# Changing a minibinder against GM25974

The target was GM25974, from Sophophora.

Target sequence: MCRAAIELFSSFLLFLIIHNAYSGFEFTNLKCISHNESFSTFEYCFLKAINRTYKYASIKVKLHEVPIKKVKVNFALYQRLNGYKPFLYNVTFDGCKYLLNMKGYPVATYIFNLFAPYSNINHSCPYDHDLIVEKLPFSYINDQMSIILPFPKSSYAFFSEWYSDGIKRVRIECYGTLT

Starting binder sequence: STAEKISQRLDILIFLARNGNGSGIRFIAAMAERLARLVRKIERSDPESAEELRRKLSEVQKALRELRERRRRQ

In silico complex, binder last:
Amino acid sequence: MCRAAIELFSSFLLFLIIHNAYSGFEFTNLKCISHNESFSTFEYCFLKAINRTYKYASIKVKLHEVPIKKVKVNFALYQRLNGYKPFLYNVTFDGCKYLLNMKGYPVATYIFNLFAPYSNINHSCPYDHDLIVEKLPFSYINDQMSIILPFPKSSYAFFSEWYSDGIKRVRIECYGTLT
Amino acid sequence: STAEKISQRLDILIFLARNGNGSGIRFIAAMAERLARLVRKIERSDPESAEELRRKLSEVQKALRELRERRRRQ
């Protein structure tokens, strides 16, 4: 085999490795909405790029009325086609019950595992402290999505609505593209 | 373990097929086929887990048939 053919094959393999390493999910927008600032506010809610391979999301919710004893959560996913269309799930569940026993909630567990290691949402109710997701890396999200369920390449919107005592408190909208 | 990871994915697919609105039928079907191949690969080394995972695969296929029927009526 001639040296030129070996070099072309090696370059092609490296291209495939680099391409696969850069394929993945990136957040493109993050919106945090408080429905009543007397109850809760966002101290911060942002996406940050340190460099090409290290980007993260950080969110902090200040709670002005504690303790939080009854929590309902809605998670909904949308895929961008001609507009954002419902895709796969729209689930509502008791957050306190889930944090006590995660069995029976496979979709909630999948979503929770996308942010839990970077959060202080690590115990059952009640909550009497601010809620934090700190420096959640895009690479971690991409790894979890690749390992669990490889999604079609597309743009997506993920909406979460958080209730306490039956009242809407905060909404978090995450937008991203999987390439 | 590999068997536990496959089991978790099958639980997600069962839930999505039972509670979904039909938007992800092709996705659920494709993932179920991928997981079926993985179950066959572990059958020799972990036959008890493979048996339980095949039961869950059957549950996914049943849920998909019912979802397709519901979608057809709309």
């Amino acid at each position: 085999m001639c040296r030129a053919a070996i070099e072309l094959f090696s370059s092609f393999l490296l291209f495939l490795i680099i391409h696969n390493a850069y394929s993945g999910f990136e957040f493109t927008n993050l919106k945090c909405i408080s429905h009543n600032e007397s109850f809760s506010t966002f101290e911060y809610c942002f996406l940050k790029a340190i460099n090409r391979t290290y980007k993260y999301a950080s969110i902090k919710v200040k709670l002005h009325e504690v303790p939080i004893k009854k929590v309902k959560v809605n998670f909904a996913l949308y895929q961008r086609l001609n507009g954002y269309k419902p895709f796969l799930y729209n689930v509502t569940f008791d957050g306190c019950k889930y944090l006590l026993n995660m069995k029976g909630y496979p979709v909630a567990t999948y979503i929770f595992n996308l942010f839990a290691p970077y959060s202080n949402i690590n115990h059952s109710c009640p909550y009497d402290h601010d809620l934090i997701v700190e420096k959640l890396p895009f690479s971690y999200i991409n790894d979890q999505m690749s390992i669990i369920l490889p999604f079609p390449k597309s743009s997506y919107a993920f909406f979460s609505e958080w209730y306490s005592d039956g009242i809407k408190r905060v909404r978090i909208e995450c937008y991203g593209t999987l390439t | 373990s590999t068997a536990e990871k496959i089991s978790q994915r099958l639980d997600i697919l069962i839930f999505l097929a039972r509670n979904g609105n039909g938007s992800g039928i092709r996705f659920i079907a494709a993932m179920a086929e991928r997981l079926a191949r993985l179950v066959r690969k572990i059958e020799r080394s972990d036959p008890e887990s493979a048996e339980e995972l095949r039961r869950k695969l059957s549950e996914v296929q049943k849920a998909l048939r019912e979802l397709r029927e519901r979608r057809r009526r709309q």

All structures and binding outcomes described here were computed, not measured.

## F15W

Binder F15, in the first helix, rested against target V91, P106 and V107. Introducing F15W raised the predicted affinity, and this variant became the reference. Tryptophan kept the same partners, while binder N21 gained contact and backbone hydrogen bonding with target L88. The larger ring probably covered this nonpolar patch more fully.

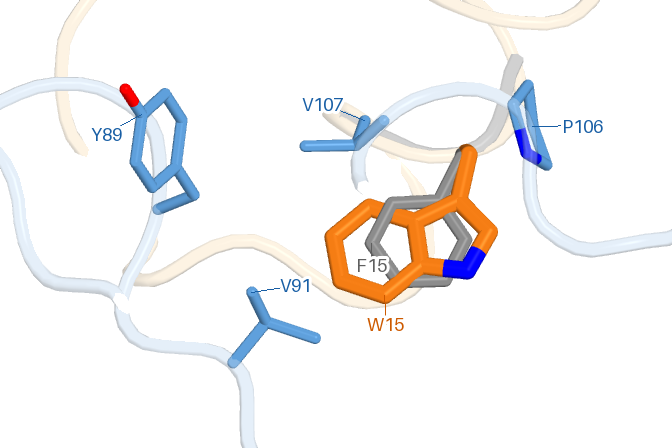
F15W beside target Y89, V91, P106 and V107, with the old side chain gray, the new one orange and target residues blue. The close-ups each come from a single predicted structure, whose polar contacts are dashed; the text goes by what most predictions agree on, which may be fewer bonds.

## R9A, D11N and L16F

Binder R9 hydrogen-bonded to the backbone of target I148, D11 touched target P106, and L16 met target L88, Y89 and V107. This variant was a worse predicted binder than the reference. A9 touched target L149 instead, N11 and F16 kept their partners, and binder N21 lost its hold on target L88. The missing hydrogen bonds may have contributed.

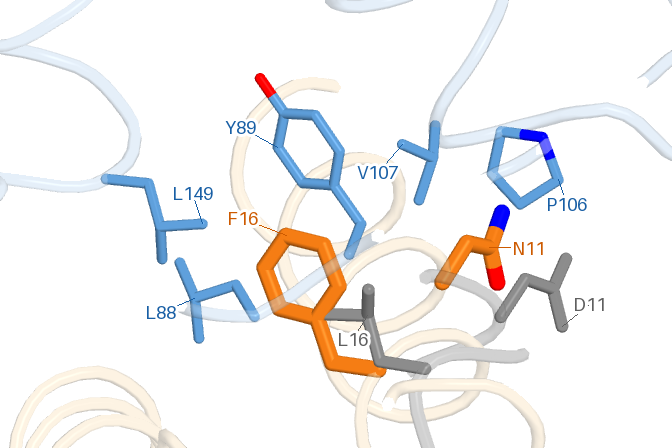
L16F and D11N near target L88, Y89, P106 and V107.

## W15I, L16M and R34Y

Binder W15 and L16 together covered target L88, Y89, V91, P106 and V107, while R34 touched target P150. The variant was predicted to bind far more weakly than the reference. No reliable bound arrangement emerged, so contacts could not reveal which change was responsible.

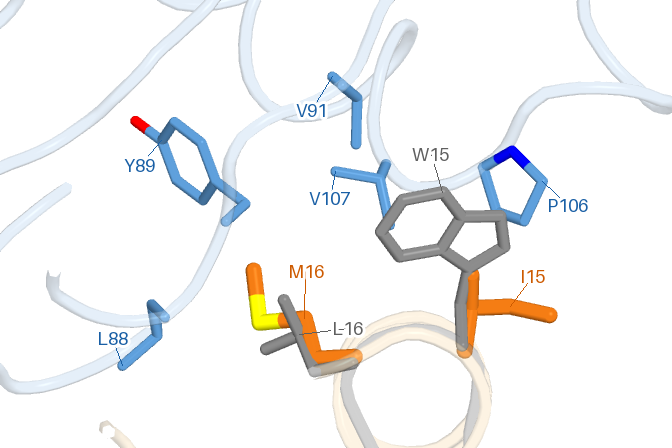
W15I and L16M with target L88, Y89, V91, P106 and V107.

## G24Y

Binder G24, in the second helix, only grazed target F87 and L88. The computed effect of G24Y on binding was unfavorable. Tyrosine lay against both residues and hydrogen-bonded to the L88 backbone, but the binder shifted: its R9 switched backbone partners from target I148 to Q144, and its L16 left target Y89. In this setting, accommodating the ring may have cost more than it gained.

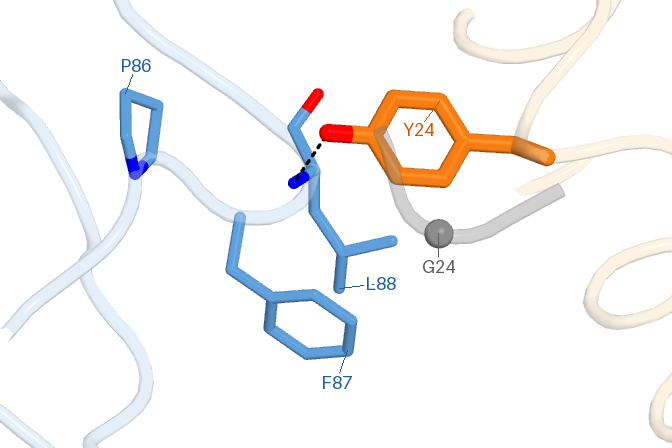
G24Y beside target P86, F87 and L88.

## I12L

Binder I12 sat against target P106, Y110 and L149. Introducing I12L left the predicted affinity about the same, and the change was not kept. Leucine traded target L149 for V107, and binder R9 gained contacts but lost its hydrogen bond to target I148. The site apparently accepted either shape of these equally sized hydrocarbon side chains.

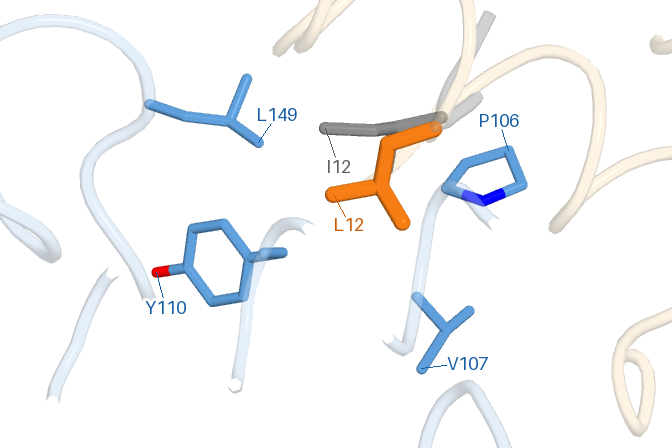
I12L among target P106, V107, Y110 and L149.

## L16R, F27H and R34H

Binder L16 touched target L88, Y89 and V107; binder F27 lay among target F87, L88, L149, F151 and P152; and binder R34 met target P150. The variant was a far worse predicted binder than the reference, with no dependable placement on the target. Putting charged or polar groups against these hydrophobic surfaces was a plausible cause.

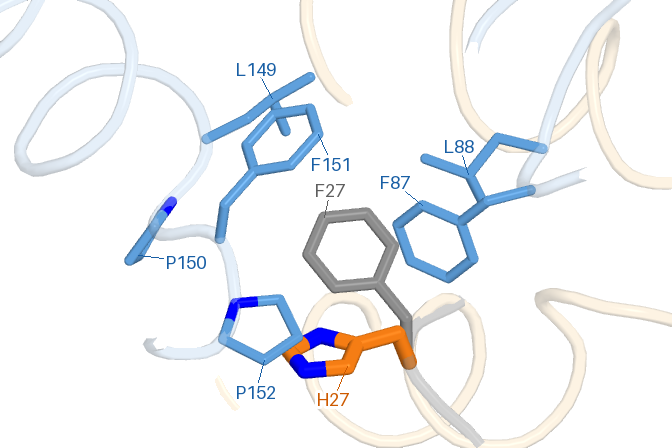
F27H, overlaid on the reference pose, with target F87, L88 and L149 through P152.

## L16N

Here binder L16, lying against target L88, Y89 and V107, changed alone. The L16N variant was predicted to be far weaker than the reference and yielded no trustworthy complex. Asparagine is close to leucine in size, so polarity was the likely problem: burying an amide strips away its water, which is costly without replacement hydrogen bonds.

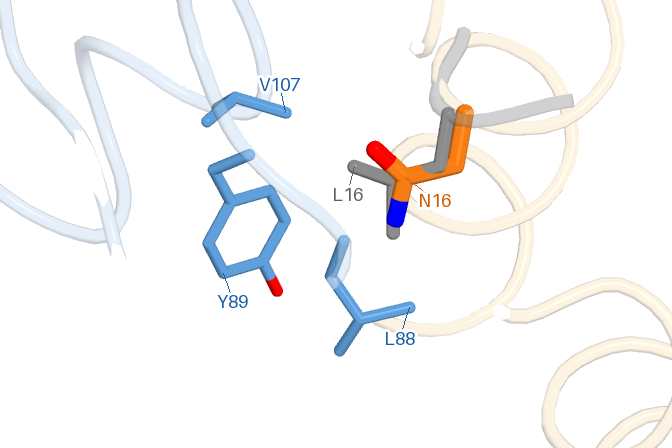
L16N with target L88, Y89 and V107.

## R9Q, S23K and F27I

Binder R9 hydrogen-bonded to the target backbone at I148, and S23 did so at P86 and L88. Binder F27 bridged the target's F87–L88 and L149–P152 loops. Together, the changes were strongly unfavorable for predicted binding. Q9 and K23 still touched the target but lacked those hydrogen bonds, and I27 reached only target F87 and P152. Any of these losses could have mattered.

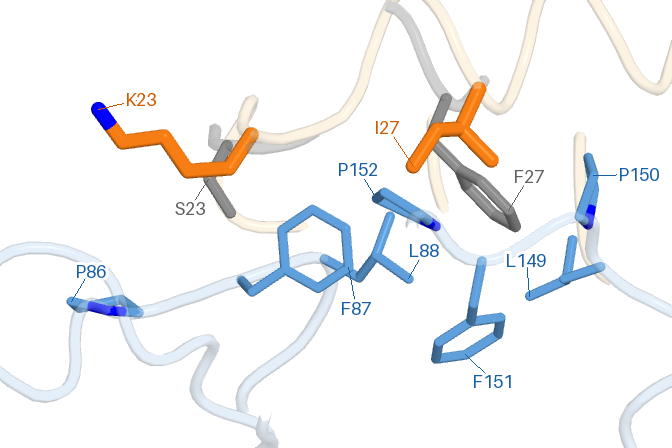
F27I and S23K near target P86 through L88 and L149 through P152.

## L16F

This change put an aromatic ring where binder L16 met target L88, Y89 and V107. Introducing L16F sharply lowered the predicted affinity. Phenylalanine kept those partners and added target L149, but binder N21 again lost its hydrogen bonding to target L88. The bulkier side chain may have disturbed the nearby fit. The contacts did not clearly explain why the penalty was milder alongside R9A and D11N.

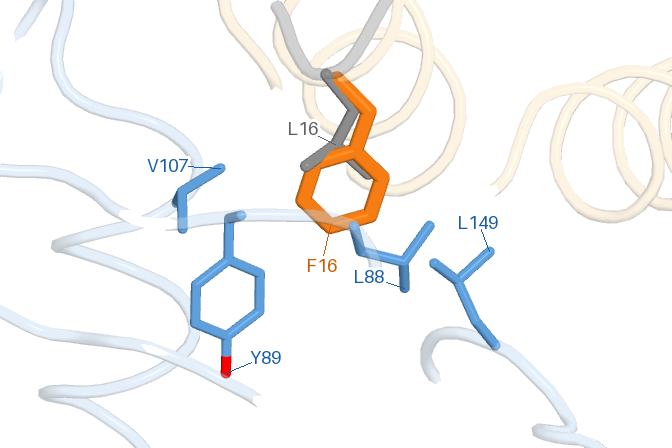
L16F among target L88, Y89, V107 and L149.

## R9K, N21D and F27K

Binder R9 and the loop residue N21 hydrogen-bonded to the target backbone at I148 and L88, respectively, while binder F27 spanned the hydrophobic loops. This variant was modelled as a much worse binder than the reference. K9 lost the hydrogen bond, D21 only brushed target P86, and K27 scarcely reached target P152. The new charges probably suited this nonpolar region poorly.

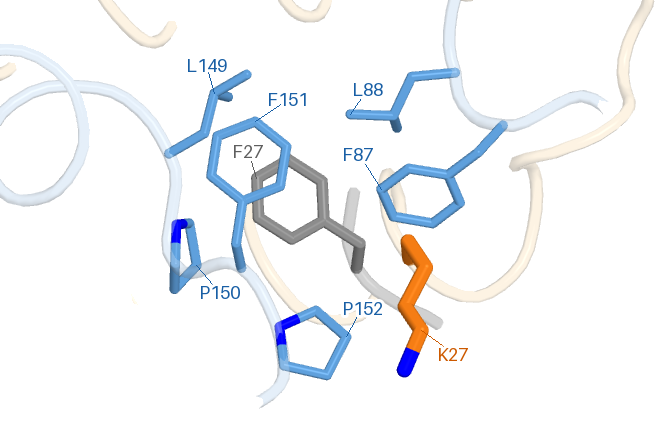
F27K with target F87, L88 and L149 through P152.

## W15Y, I28L and R34T

Binder W15 covered target V91, P106 and V107, I28 skimmed target L88, and R34 touched target P150. The variant was a far weaker predicted binder than the reference. Y15 kept the same partners and L28 settled against target L88, but T34 had no consistent contact and binder R9 lost its backbone hydrogen bond. A smaller ring at 15 or shorter reach at 34 may have contributed.

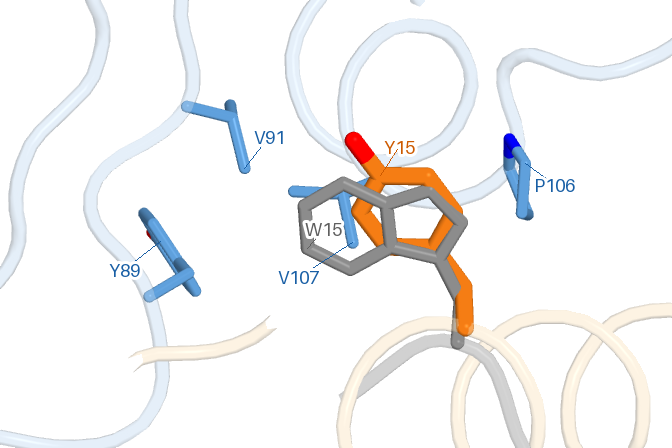
W15Y beside target Y89, V91, P106 and V107.

## R9Y, I12L and R26E

Binder R9 engaged target I148, I12 touched target P106, Y110 and L149, and R26 had no lasting target contact. The combination was favorable for predicted binding and became the reference. Y9 lay against target Y110, I148 and L149, L12 again traded target L149 for V107, and E26 stayed off the interface. Since I12L alone had been neutral, broader packing by tyrosine was a plausible explanation, although R9Y was never isolated.

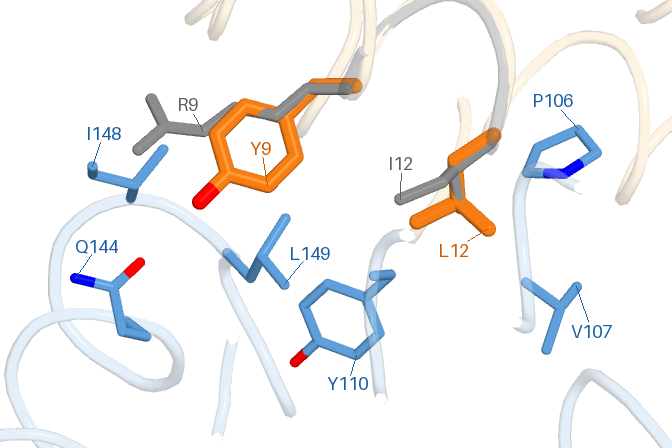
I12L and R9Y, with the old binder overlaid on the new pose, near target P106, Y110, I148 and L149.

## S23T, A30I and R34Y

Binder S23 touched target F87 and hydrogen-bonded to the L88 backbone. Binder A30 and R34 met target P150, with R34 also bonding to the target's I147 backbone. Introducing these changes left the predicted affinity about level, and they were not kept. T23 and Y34 preserved the hydrogen bonds, perhaps explaining the tolerance, while I30 made no stable contact.

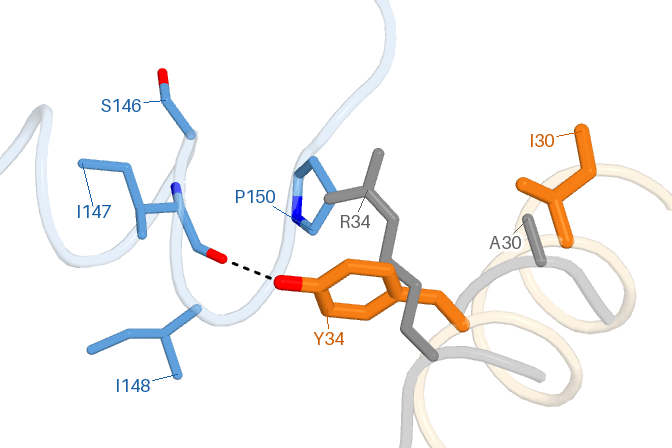
R34Y and A30I near target S146, I147, I148 and P150.

## G24Y, I25A and F27I

Binder G24 grazed target F87 and L88, I25 had no regular contact, and F27 now touched target L88, L149, P150 and F151. This variant was a better predicted binder than the reference and replaced it.

Y24 lay against target F87 and L88 and bonded to the L88 backbone, I27 met target F87 and P152, and A25 remained uninvolved. The binder shifted, bringing its W15 to target Y89 and its M31 to target F151, while its N21 released target L88. G24Y alone had hurt an earlier reference, and F27I had appeared in a much weaker variant. Possibly the smaller residue at 27 made room for tyrosine, which took over N21's role, but I25A and the intervening changes could also have mattered.

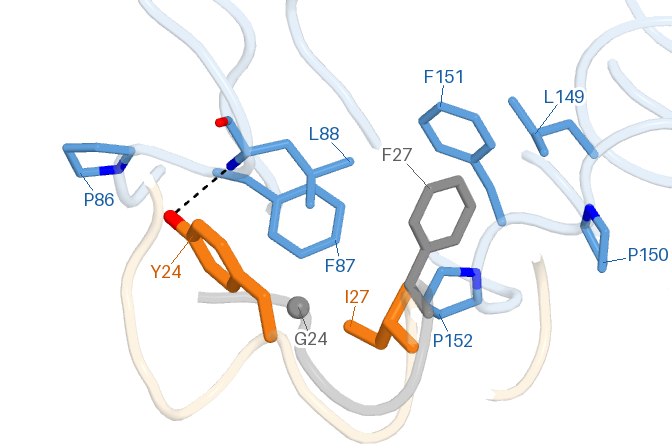
F27I and G24Y with target P86 through L88 and L149 through P152.

## L16D, Y24W and L35W

Binder L16 touched target L88 and Y89, Y24 engaged target F87 and L88, and L35 met target L149. The variant was predicted to bind far more weakly than the reference and could not be placed reliably. Burying aspartate at 16 was a likely problem, given L16N, though either tryptophan might also have caused crowding.

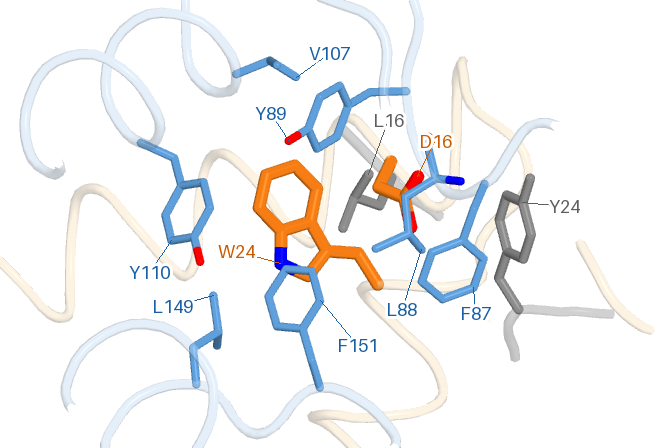
Y24W and L16D, overlaid on the reference pose, near target F87, L88, Y89 and V107.

## T2E, G22P and Y24F

Binder T2 and G22 had no persistent target contacts, whereas Y24 touched target F87 and L88 and bonded to the latter's backbone. The computed effect on binding was roughly neutral, so the reference stayed. E2 and P22 remained off the interface, and F24 kept the ring contacts without the hydrogen bond. This suggested that the ring mattered more than its hydroxyl.

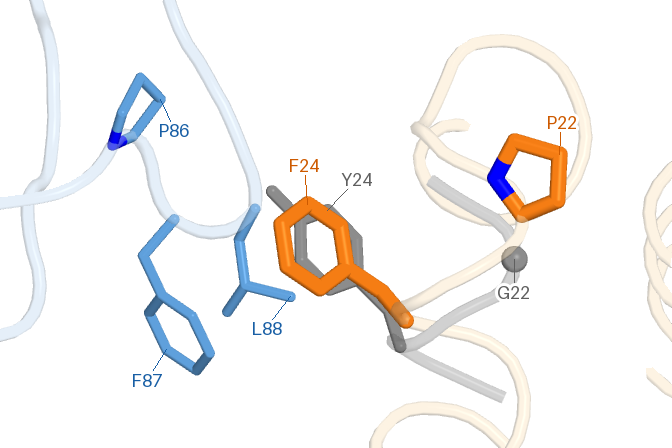
Y24F and G22P beside target P86, F87 and L88.

## M31K

Binder M31 lay along target L149, P150 and F151. Introducing M31K greatly lowered the predicted affinity. Lysine hydrogen-bonded to the target backbone at L149 and P150 but lost the packing against P150 and F151, and binder I27 left target P152. The new bonds probably could not repay the cost of placing a charge against this hydrophobic loop.

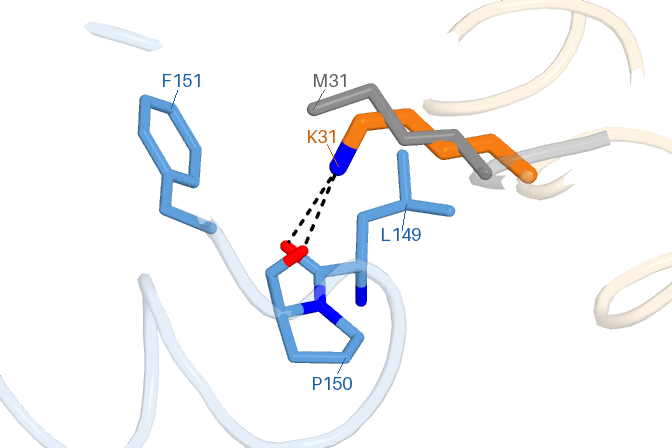
M31K with target L149, P150 and F151.

## The final design

The best design came from the G24Y, I25A and F27I variant, which also carried F15W, R9Y, I12L and R26E. It was predicted to bind far better than the start, with a confidently modelled interface.

Final binder sequence: STAEKISQYLDLLIWLARNGNGSYAEIIAAMAERLARLVRKIERSDPESAEELRRKLSEVQKALRELRERRRRQ

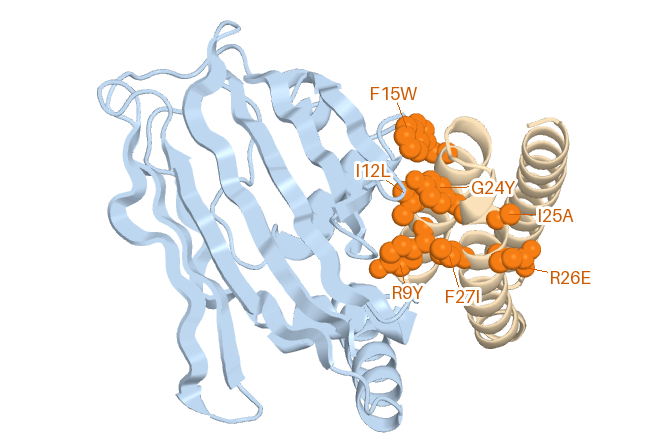
The final complex, with the target pale blue, the binder pale orange and side chains that differ from the start as orange spheres.

## What this target wants from a binder

The predictions favored a closely fitted hydrophobic face. On the binder's first helix, that meant tryptophan at 15 over target Y89, V91, P106 and V107, leucine at 16 against target L88 and Y89, and leucine or isoleucine at 12. In the final model, binder Y9 covered target Y110 and I148 and hydrogen-bonded to target Q144, while binder Q8 bonded to target N113.

On the second helix, they favored tyrosine or phenylalanine at 24, accompanied by isoleucine at 27, around target F87 and L88. Binder M31 and L35 supplied nonpolar contact around target L149, and either arginine or tyrosine at 34 reached the target's I147 backbone.

The predictions argued against asparagine or phenylalanine at 16, lysine at 31, and adding Y24 alone beside F27. Polar or charged residues at 27 also looked unfavorable, though they appeared only in combinations. Extra contacts or hydrogen bonds did not by themselves ensure better predicted binding.